Researcher: The target is an EthD family reductase from Sphingomonas.

Target sequence: MITVTITYPNVEGATFDWGYYQRVHLPMVGQKLSPFGLTMASVFRGVDTAGGGKPQFIAMCLLTFADEQSGRNAMESEGAGELGKDVAKFTNIQPVVQFNKPID

Starting nanobody, numbered sequentially: QVQLQESGGGLVEAGGSLRLSCLGSGLTRPLDSMGWFRQAPGKEREFVASIIWSLNSINYADSVKGRFTISRDNAKNTVYLQMSSLKPEDTAVYYCAGSQRLSAPVWGQGTQVTVSS

The predicted pose of the binder on its target:
């Protein structure tokens, strides 16, 4: 299994339209990537740091795929390209995308 | 331990309909997703349909769009696949799959669907 993390750093001047993200972008993620073996997602809103400061990330999305090749195929797909273009409709943040494996 | 049980498979004529059910049991917390995959003899397992709650999405493979409908009960422990306008190429073993957050998917044993021409 492989997990793709998509994080939105809380940079100065960041804007983030949660309504669009939840109603439009997230359902589109499921629709475009499920054919490539997307099995689960965990989506988080940043709250604060342990010291009580502003969160380092506005949002974090964790996408889990059945295997590494499925996750890589998904992220290279035409649908992933469409998702990338849609980012500008809800945020001015450049998301950071990373592939991760379980440590066990 | 989470377990999934499929039912509703069988033999049906082309153009006909079937409804598959998948019941989840052993749940200590809700499933985040449930869905259907199928495998014909000598072929790789392929995605059919899913619901992913955290994405608020209902998802279909192109080959079944407009013909198949996935739905769920209010308790989120049962999903259904309503299949209509069935074709011989829909013949396969249909597997239910479900995932809890941060967990590997759990698979059912499969139910055979055979569509005769």
């Amino acid at each position: 299994m492989i997990t793709v993390t998509i994080t939105y750093p809380n940079v100065e001047g960041a804007t983030f339209d949660w309504g669009y993200y939840q109603r439009v972008h997230l359902p589109m993620v499921g629709q475009k990537l499920s054919p490539f073996g997307l099995t689960m997602a965990s989506v988080f809103r940043g709250v604060d740091t342990a010291g009580g400061g502003k969160p380092q990330f506005i949002a974090m999305c964790l996408l889990t795929f059945a295997d590494e090749q499925s996750g890589r195929n998904a992220m290279e797909s035409e649908g992933a390209g469409e998702l990338g273009k849609d980012v500008a409709k809800f945020t001015n943040i450049q998301p950071v995308v990373q592939f991760n494996k379980p440590i066990d | 331990q989470v377990q999934l049980q499929e039912s509703g498979g069988g033999l049906v004529e082309a153009g006909g309909s079937l409804r598959l059910s998948c019941l989840g049991s052993g749940l200590t917390r809700p499933l985040d997703s449930m869905g259907w995959f199928r495998q014909a003899p000598g072929k790789e397992r392929e995605f059919v349909a899913s619901i992913i709650w955290s994405l608020n999405s209902i998802n279909y493979a192109d080959s079944v769009k407009g013909r198949f409908t996935i739905s769920r009960d209010n308790a989120k422990n049962t999903v259904y696949l309503q299949m209509s306008s069935l074709k011989p190429e829909d013949t396969a073993v249909y597997y239910c799959a479900g995932s809890q957050r941060l967990s590997a998917p759990v698979w059912g044993q499969g139910t055979q669907v055979t569509v005769s021409s």

Modeller: All the structures are predicted, and every outcome reflects a computed assessment of the interface rather than a measurement.

Researcher: What happens on mutating the binder's serine 50 to glycine, in CDR2?

Modeller: The variant scores far below the starting design. Ser50 only grazes target Ser34, yet without its side chain the binder cannot be placed reliably. So faint a contact doesn't explain this; glycine may loosen the local backbone.

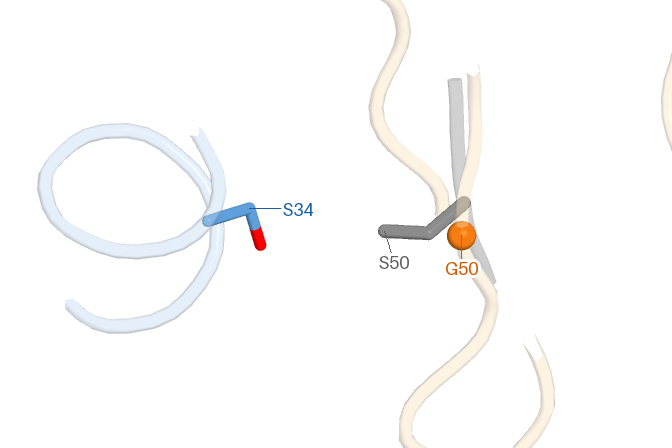
Serine 50 to glycine beside target Ser34, with the old side chain gray, the new residue orange and the target blue. Throughout, dashed lines are the polar contacts of just the one model drawn; some don't hold up in repeat predictions, and the text doesn't count them.

Researcher: What about serine 50 to lysine, leucine 55 to methionine and asparagine 56 to phenylalanine in CDR2, with serine 103 to arginine in CDR3?

Modeller: Together they are expected to hurt greatly. Binder Leu55 originally rests against target Leu26, Val29 and Ala41, while the other three hardly reach the target. The variant has no dependable binding arrangement, and no single mutation can be blamed.

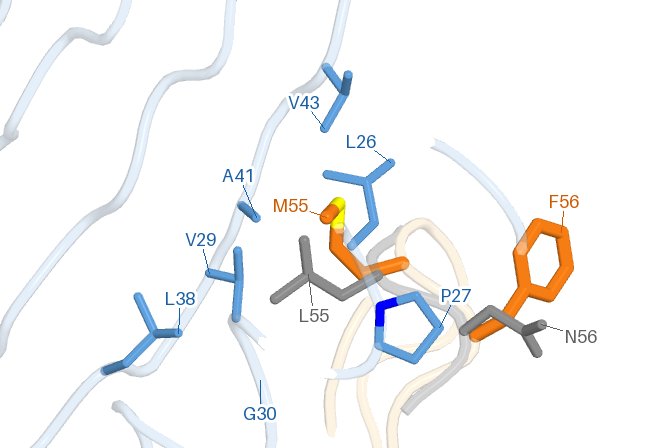
Leucine 55 to methionine and asparagine 56 to phenylalanine, overlaid on the earlier pose near target Leu26, Pro27, Val29 and Ala41.

Researcher: And serine 33 to phenylalanine, in CDR1?

Modeller: It scores far above the start and becomes the best design so far. Serine's hydrogen bond to the backbone of target Thr39 gives way to ring packing against that residue, and binder Ser99 now bonds to the Thr39 backbone. The interface plausibly gains buried surface while keeping that backbone paired.

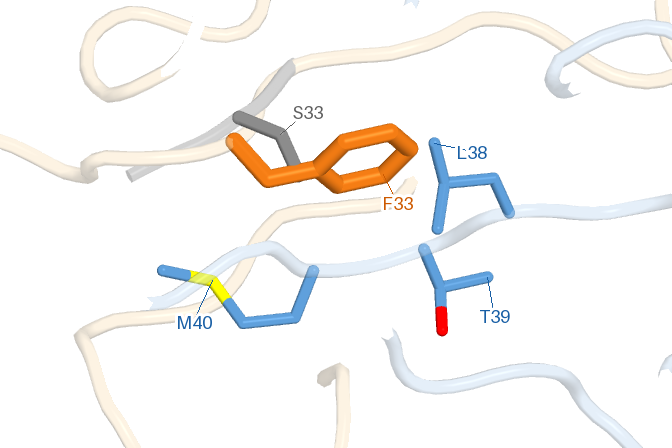
Serine 33 to phenylalanine, with target Leu38, Thr39 and Met40.

Researcher: With Phe33 carried forward, how does serine 57 to threonine in CDR2 fare?

Modeller: It is far inferior by the score. Either residue lies against target Pro27, but binder Ser99 loses its hydrogen bond to target Thr39. The extra methyl group may nudge the binder enough to disturb that bond.

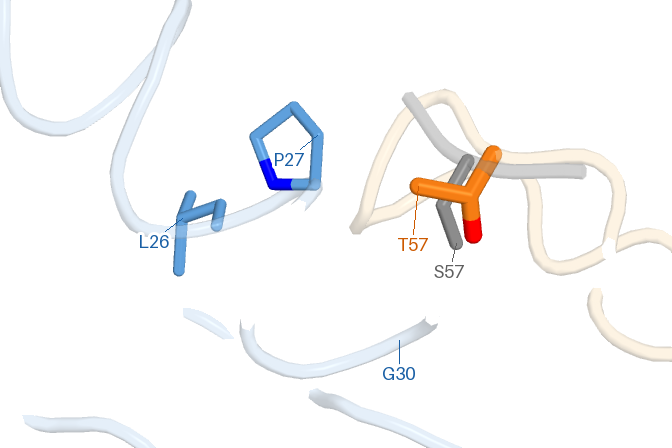
Serine 57 to threonine near target Leu26, Pro27 and Gly30.

Researcher: What does serine 99 to histidine do in CDR3?

Modeller: It scores below the best design so far. Histidine keeps the bond to the backbone of target Thr39, adds another to that residue and leans on target Met40. The added contacts don't account for the decline, though fitting a larger polar group here may carry a cost.

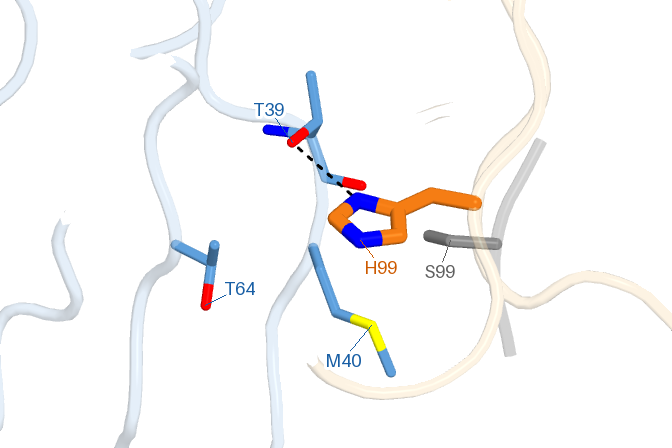
Serine 99 to histidine, with target Thr39, Met40 and Thr64.

Researcher: How about leucine 55 to valine?

Modeller: That is expected to hurt. Leucine spans target Leu26 and Val29 on the helix and Ala41 on the strand, whereas valine reaches only Leu26. Both are hydrophobic, so the likely problem is valine's shorter reach.

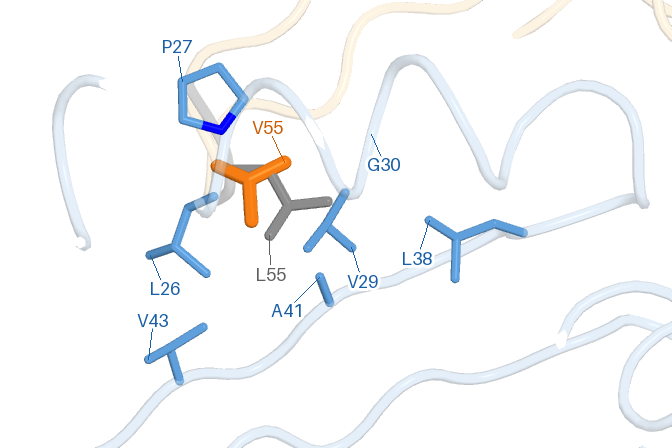
Leucine 55 to valine among target Leu26, Val29 and Ala41.

Researcher: And glutamine 100 to arginine, in CDR3?

Modeller: By the score, it is inferior. Both side chains merely brush target Met40, so the contacts offer no explanation. The added positive charge could matter, but that is conjecture.

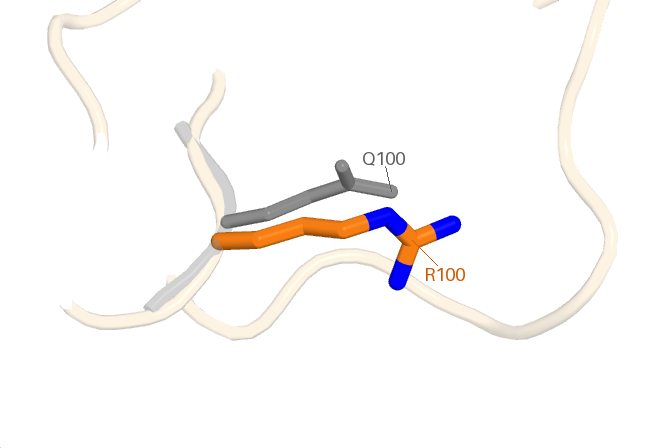
Glutamine 100 to arginine, with no target residue near enough to draw.

Researcher: Suppose a variant combines aspartate 32 to serine and phenylalanine 33 to threonine in CDR1 with serine 57 to proline and serine 99 to phenylalanine?

Modeller: It scores far below the best design so far, and its placement on the target is uncertain. Binder Asp32 has no stable contact to lose, but Phe33 and Ser99 both hold target Thr39, and binder Ser57 meets target Pro27. Three contacting residues change at once, so their effects can't be separated.

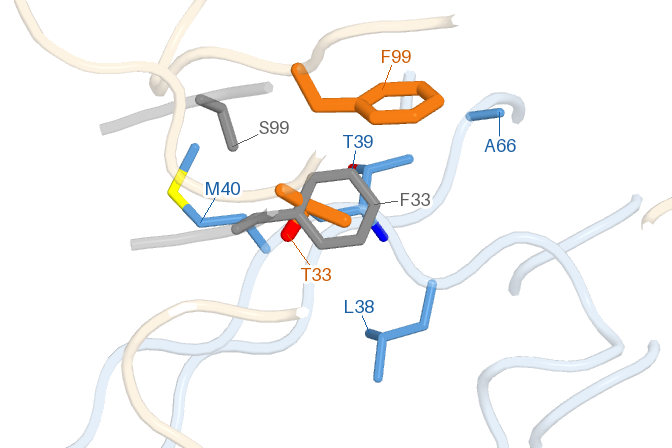
Phenylalanine 33 to threonine and serine 99 to phenylalanine, with target Leu38, Thr39, Met40 and Ala66.

Researcher: What comes of serine 54 to asparagine, in CDR2?

Modeller: The mutation is expected to hurt badly. Asparagine preserves serine's hydrogen bond to the backbone of target Ala41 and adds packing there. Nothing in those contacts explains so large a drop.

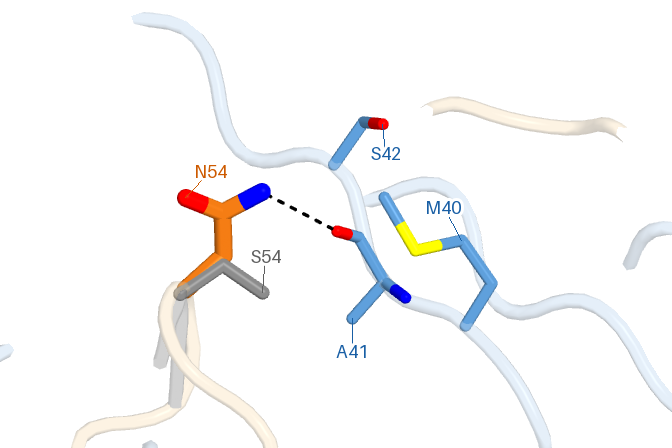
Serine 54 to asparagine alongside target Met40, Ala41 and Ser42.

Researcher: And phenylalanine 33 to arginine?

Modeller: This variant is far inferior by the score. The ring that covers target Thr39 is gone, and no reliable complex emerges. A flexible, charged side chain is probably a poor substitute in a spot that would shield it from water.

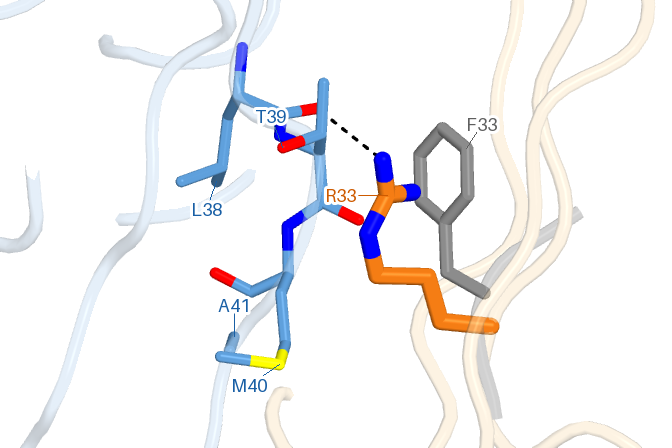
Phenylalanine 33 to arginine near target Leu38, Thr39, Met40 and Ala41.

Researcher: How does asparagine 59 to phenylalanine, in CDR2, compare?

Modeller: It scores below the best design so far. Asparagine hydrogen-bonds to target Ser34 and the backbone of Gln31; phenylalanine sits against target Gly30 and Gln31 but makes neither bond. The binder shifts, gaining a bond from its Tyr60 backbone to target Gln31, while its Leu102 and Pro105 meet target Met40 and Ala66, respectively.

Those gains apparently don't cover the losses, which also include binder Leu55 on target Val29, binder Ser57 on target Pro27, and the bond from binder Ser99 to target Thr39.

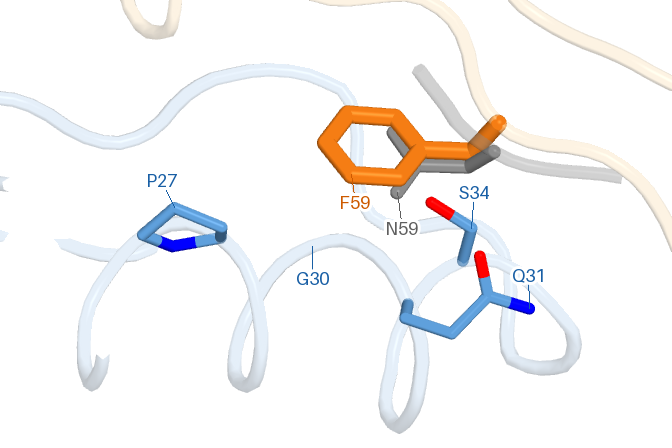
Asparagine 59 to phenylalanine, with target Pro27, Gly30, Gln31 and Ser34.

Researcher: What about phenylalanine 33 to lysine?

Modeller: Lysine is expected to hurt severely. As with arginine, the aromatic contact with target Thr39 disappears and the binder finds no convincing position. Both results suggest that this patch tolerates a long, positive side chain poorly.

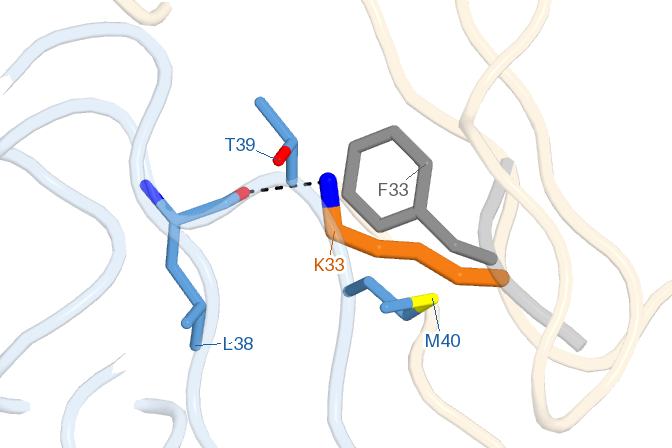
Phenylalanine 33 to lysine beside target Leu38, Thr39 and Met40.

Researcher: Take aspartate 32 to asparagine, serine 54 to isoleucine, leucine 55 to phenylalanine and asparagine 59 to glutamate together. What follows?

Modeller: The combination scores far below the best design so far, despite many new contacts. Binder Asn32 bonds to the backbone of target Ala41, while Ile54 trades that backbone bond for packing along target Ala41, Ser42 and Val43. Binder Phe55 adds target Gly30 and Leu63 to leucine's contacts. The binder's Phe37 also reaches target Gly37 and Thr39, and its Ser99 meets target Met40.

However, binder Glu59 lacks both of asparagine's hydrogen bonds, and binder Ile52 and Ser57 leave target Leu38 and Pro27. Burying an unpaired charge at 59 could be costly, but this variant doesn't isolate it.

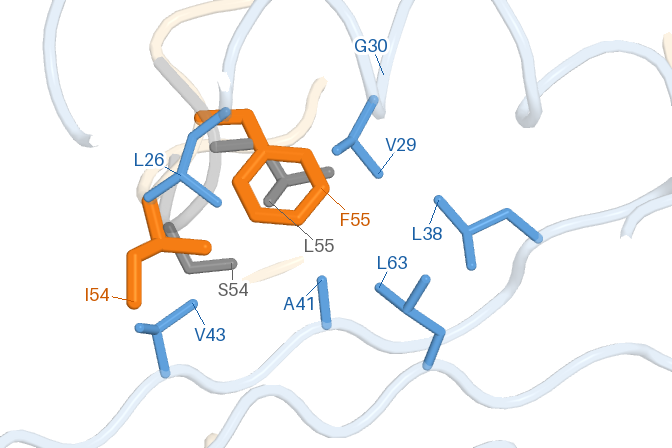
Leucine 55 to phenylalanine and serine 54 to isoleucine among target Leu26, Val29, Ala41, Val43 and Leu63.

Researcher: And serine 54 to valine?

Modeller: Valine is superior by the score and joins Phe33 in the best design so far. It gives up the hydrogen bond to the backbone of target Ala41 and nestles against target Ala41 and Val43. Binder framework residue Phe37 gains target Gly37 and Thr39, and binder Ala104 reaches target Met1. Compact packing on this nonpolar part of the strand seems worth more than the bond.

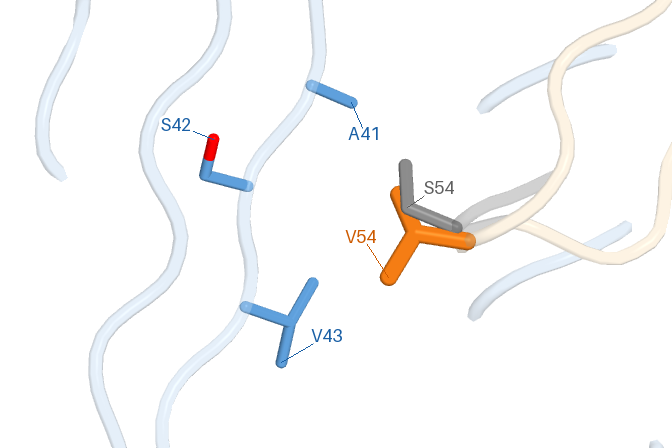
Serine 54 to valine alongside target Ala41, Ser42 and Val43.

Researcher: On that background, what does asparagine 56 to phenylalanine do?

Modeller: It is expected to hurt. Asparagine only skims target Pro27, and the ring finds target Gln22 instead, but binder Phe37 loses target Thr39. A new contact at the rim may not repay one lost nearer the centre.

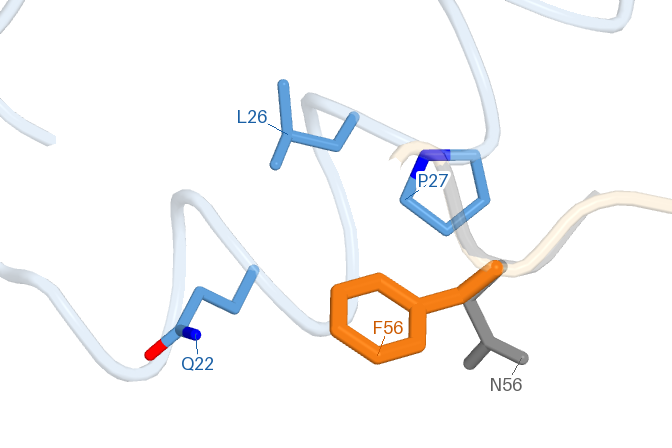
Asparagine 56 to phenylalanine near target Gln22, Leu26 and Pro27.

Researcher: How about phenylalanine 33 to isoleucine?

Modeller: That scores far below the best design so far. Phenylalanine now covers target Leu38 and Thr39, whereas isoleucine keeps only Thr39, and binder Phe37 loses its own contact with that residue. Hydrophobicity alone appears insufficient; the ring's broad, flat shape probably matters.

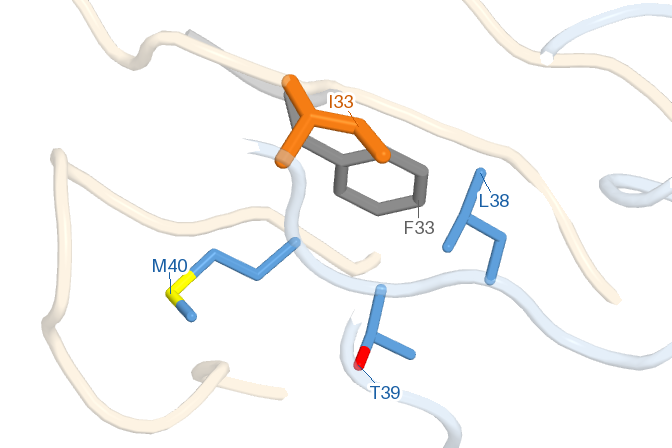
Phenylalanine 33 to isoleucine, with target Leu38, Thr39 and Met40.

Researcher: And arginine 101 to isoleucine, in CDR3?

Modeller: By the score, it is much inferior. Arginine lightly touches target Met40, Ala41 and Ser42, while isoleucine presses more closely on Met40 and Ser42, which leaves the result unexplained. Branching next to the backbone might alter the loop's preferred shape.

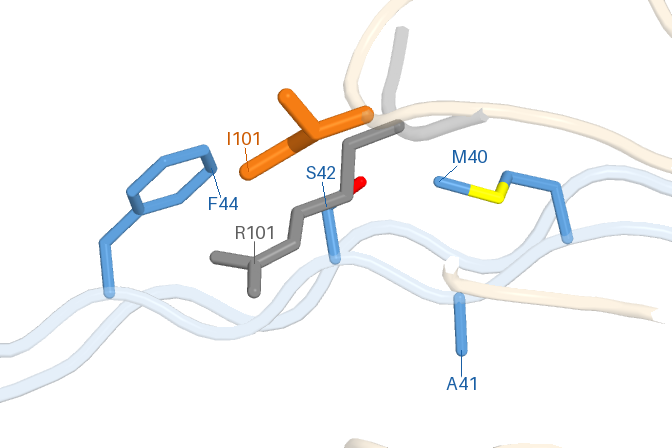
Arginine 101 to isoleucine beside target Met40, Ala41, Ser42 and Phe44.

Researcher: What happens with arginine 29 to tyrosine in CDR1, valine 54 to threonine in CDR2, and glutamine 100 to aspartate plus alanine 104 to glycine in CDR3?

Modeller: The set is expected to help, and all four are kept. Threonine has valine's branched shape, retaining target Ala41 and Val43 and adding Ser42. Binder position 29 has no lasting contact before or after, and position 100 still just grazes target Met40. Binder Gly104 only brushes target Met1 and Met40 where alanine rested on Met1, and binder Leu102 loses target Phe44. Wider strand coverage or a more negative charge might contribute, but no one mutation can take the credit.

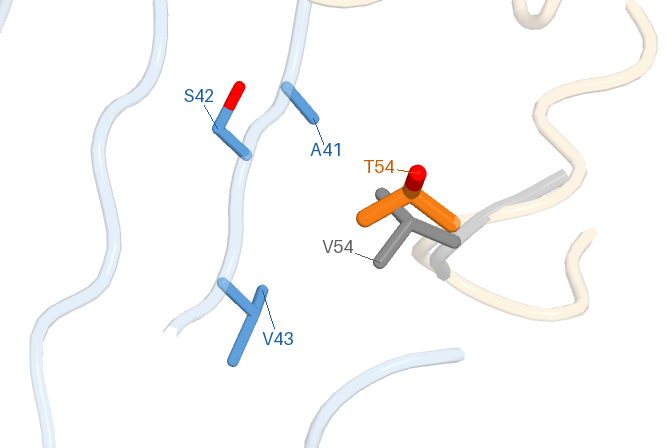
Valine 54 to threonine alongside target Ala41, Ser42 and Val43.

Researcher: From there, what about leucine 55 to tyrosine, serine 57 to threonine and asparagine 59 to serine in CDR2, with serine 103 to threonine in CDR3?

Modeller: The variant scores far below the best design so far, and where it would sit on the target is unclear. Before the mutations, binder Leu55 lies against target Leu26, Val29 and Ala41, binder Ser57 meets target Pro27, and binder Asn59 hydrogen-bonds to target Ser34 and the Gln31 backbone. Binder Ser103 scarcely reaches target Met40. Changing three helix-facing residues together may undo the fit along that helix. Threonine at 57 also scores poorly alone on an earlier background, but its share here can't be separated.

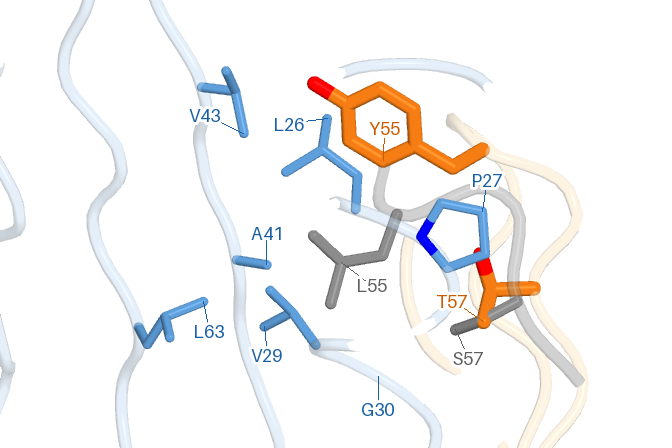
Leucine 55 to tyrosine and serine 57 to threonine, overlaid on the earlier pose near target Leu26, Pro27, Val29 and Ala41.

Researcher: Which design is best overall?

Modeller: The one carrying Tyr29, Phe33, Thr54, Asp100 and Gly104. It scores far above the start, and its interface is predicted with confidence.

Final sequence: QVQLQESGGGLVEAGGSLRLSCLGSGLTYPLDFMGWFRQAPGKEREFVASIIWTLNSINYADSVKGRFTISRDNAKNTVYLQMSSLKPEDTAVYYCAGSDRLSGPVWGQGTQVTVSS

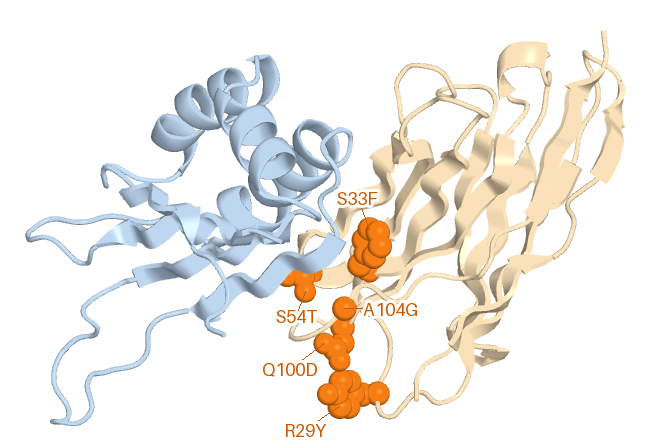
The whole final complex, with the target pale blue, the binder pale orange and the side chains that differ from the start as orange spheres.

Researcher: So what does this target want from a binder?

Modeller: The predictions favor a binder that bridges the target's helix around Leu26 to Ser34 and its strand from Thr39 to Val43. On the strand, they favor an aromatic ring at binder position 33 over target Thr39, with a small serine at 99 bonding to that residue's backbone. Binder position 54 suits a compact, branched valine or threonine. Arginine is preferred to isoleucine at 101, whose backbone bonds to target Ser42 in the final design.

On the helix, they favor leucine's hydrophobic reach at binder position 55, serine at 57 against target Pro27, and asparagine at 59 for its bonds to target Gln31 and Ser34. The binder's Phe37, Phe47, Ile52 and Pro105 supply surrounding packing, though no variant tests them.

They disfavor positive charge or isoleucine at binder position 33, glycine at 50, asparagine at 54, a shorter side chain at 55, arginine at 100, and the bulkier replacements tried at 56, 57, 59 and 99. Extra contacts alone are a poor guide to predicted binding, especially when existing packing or hydrogen bonds are lost elsewhere.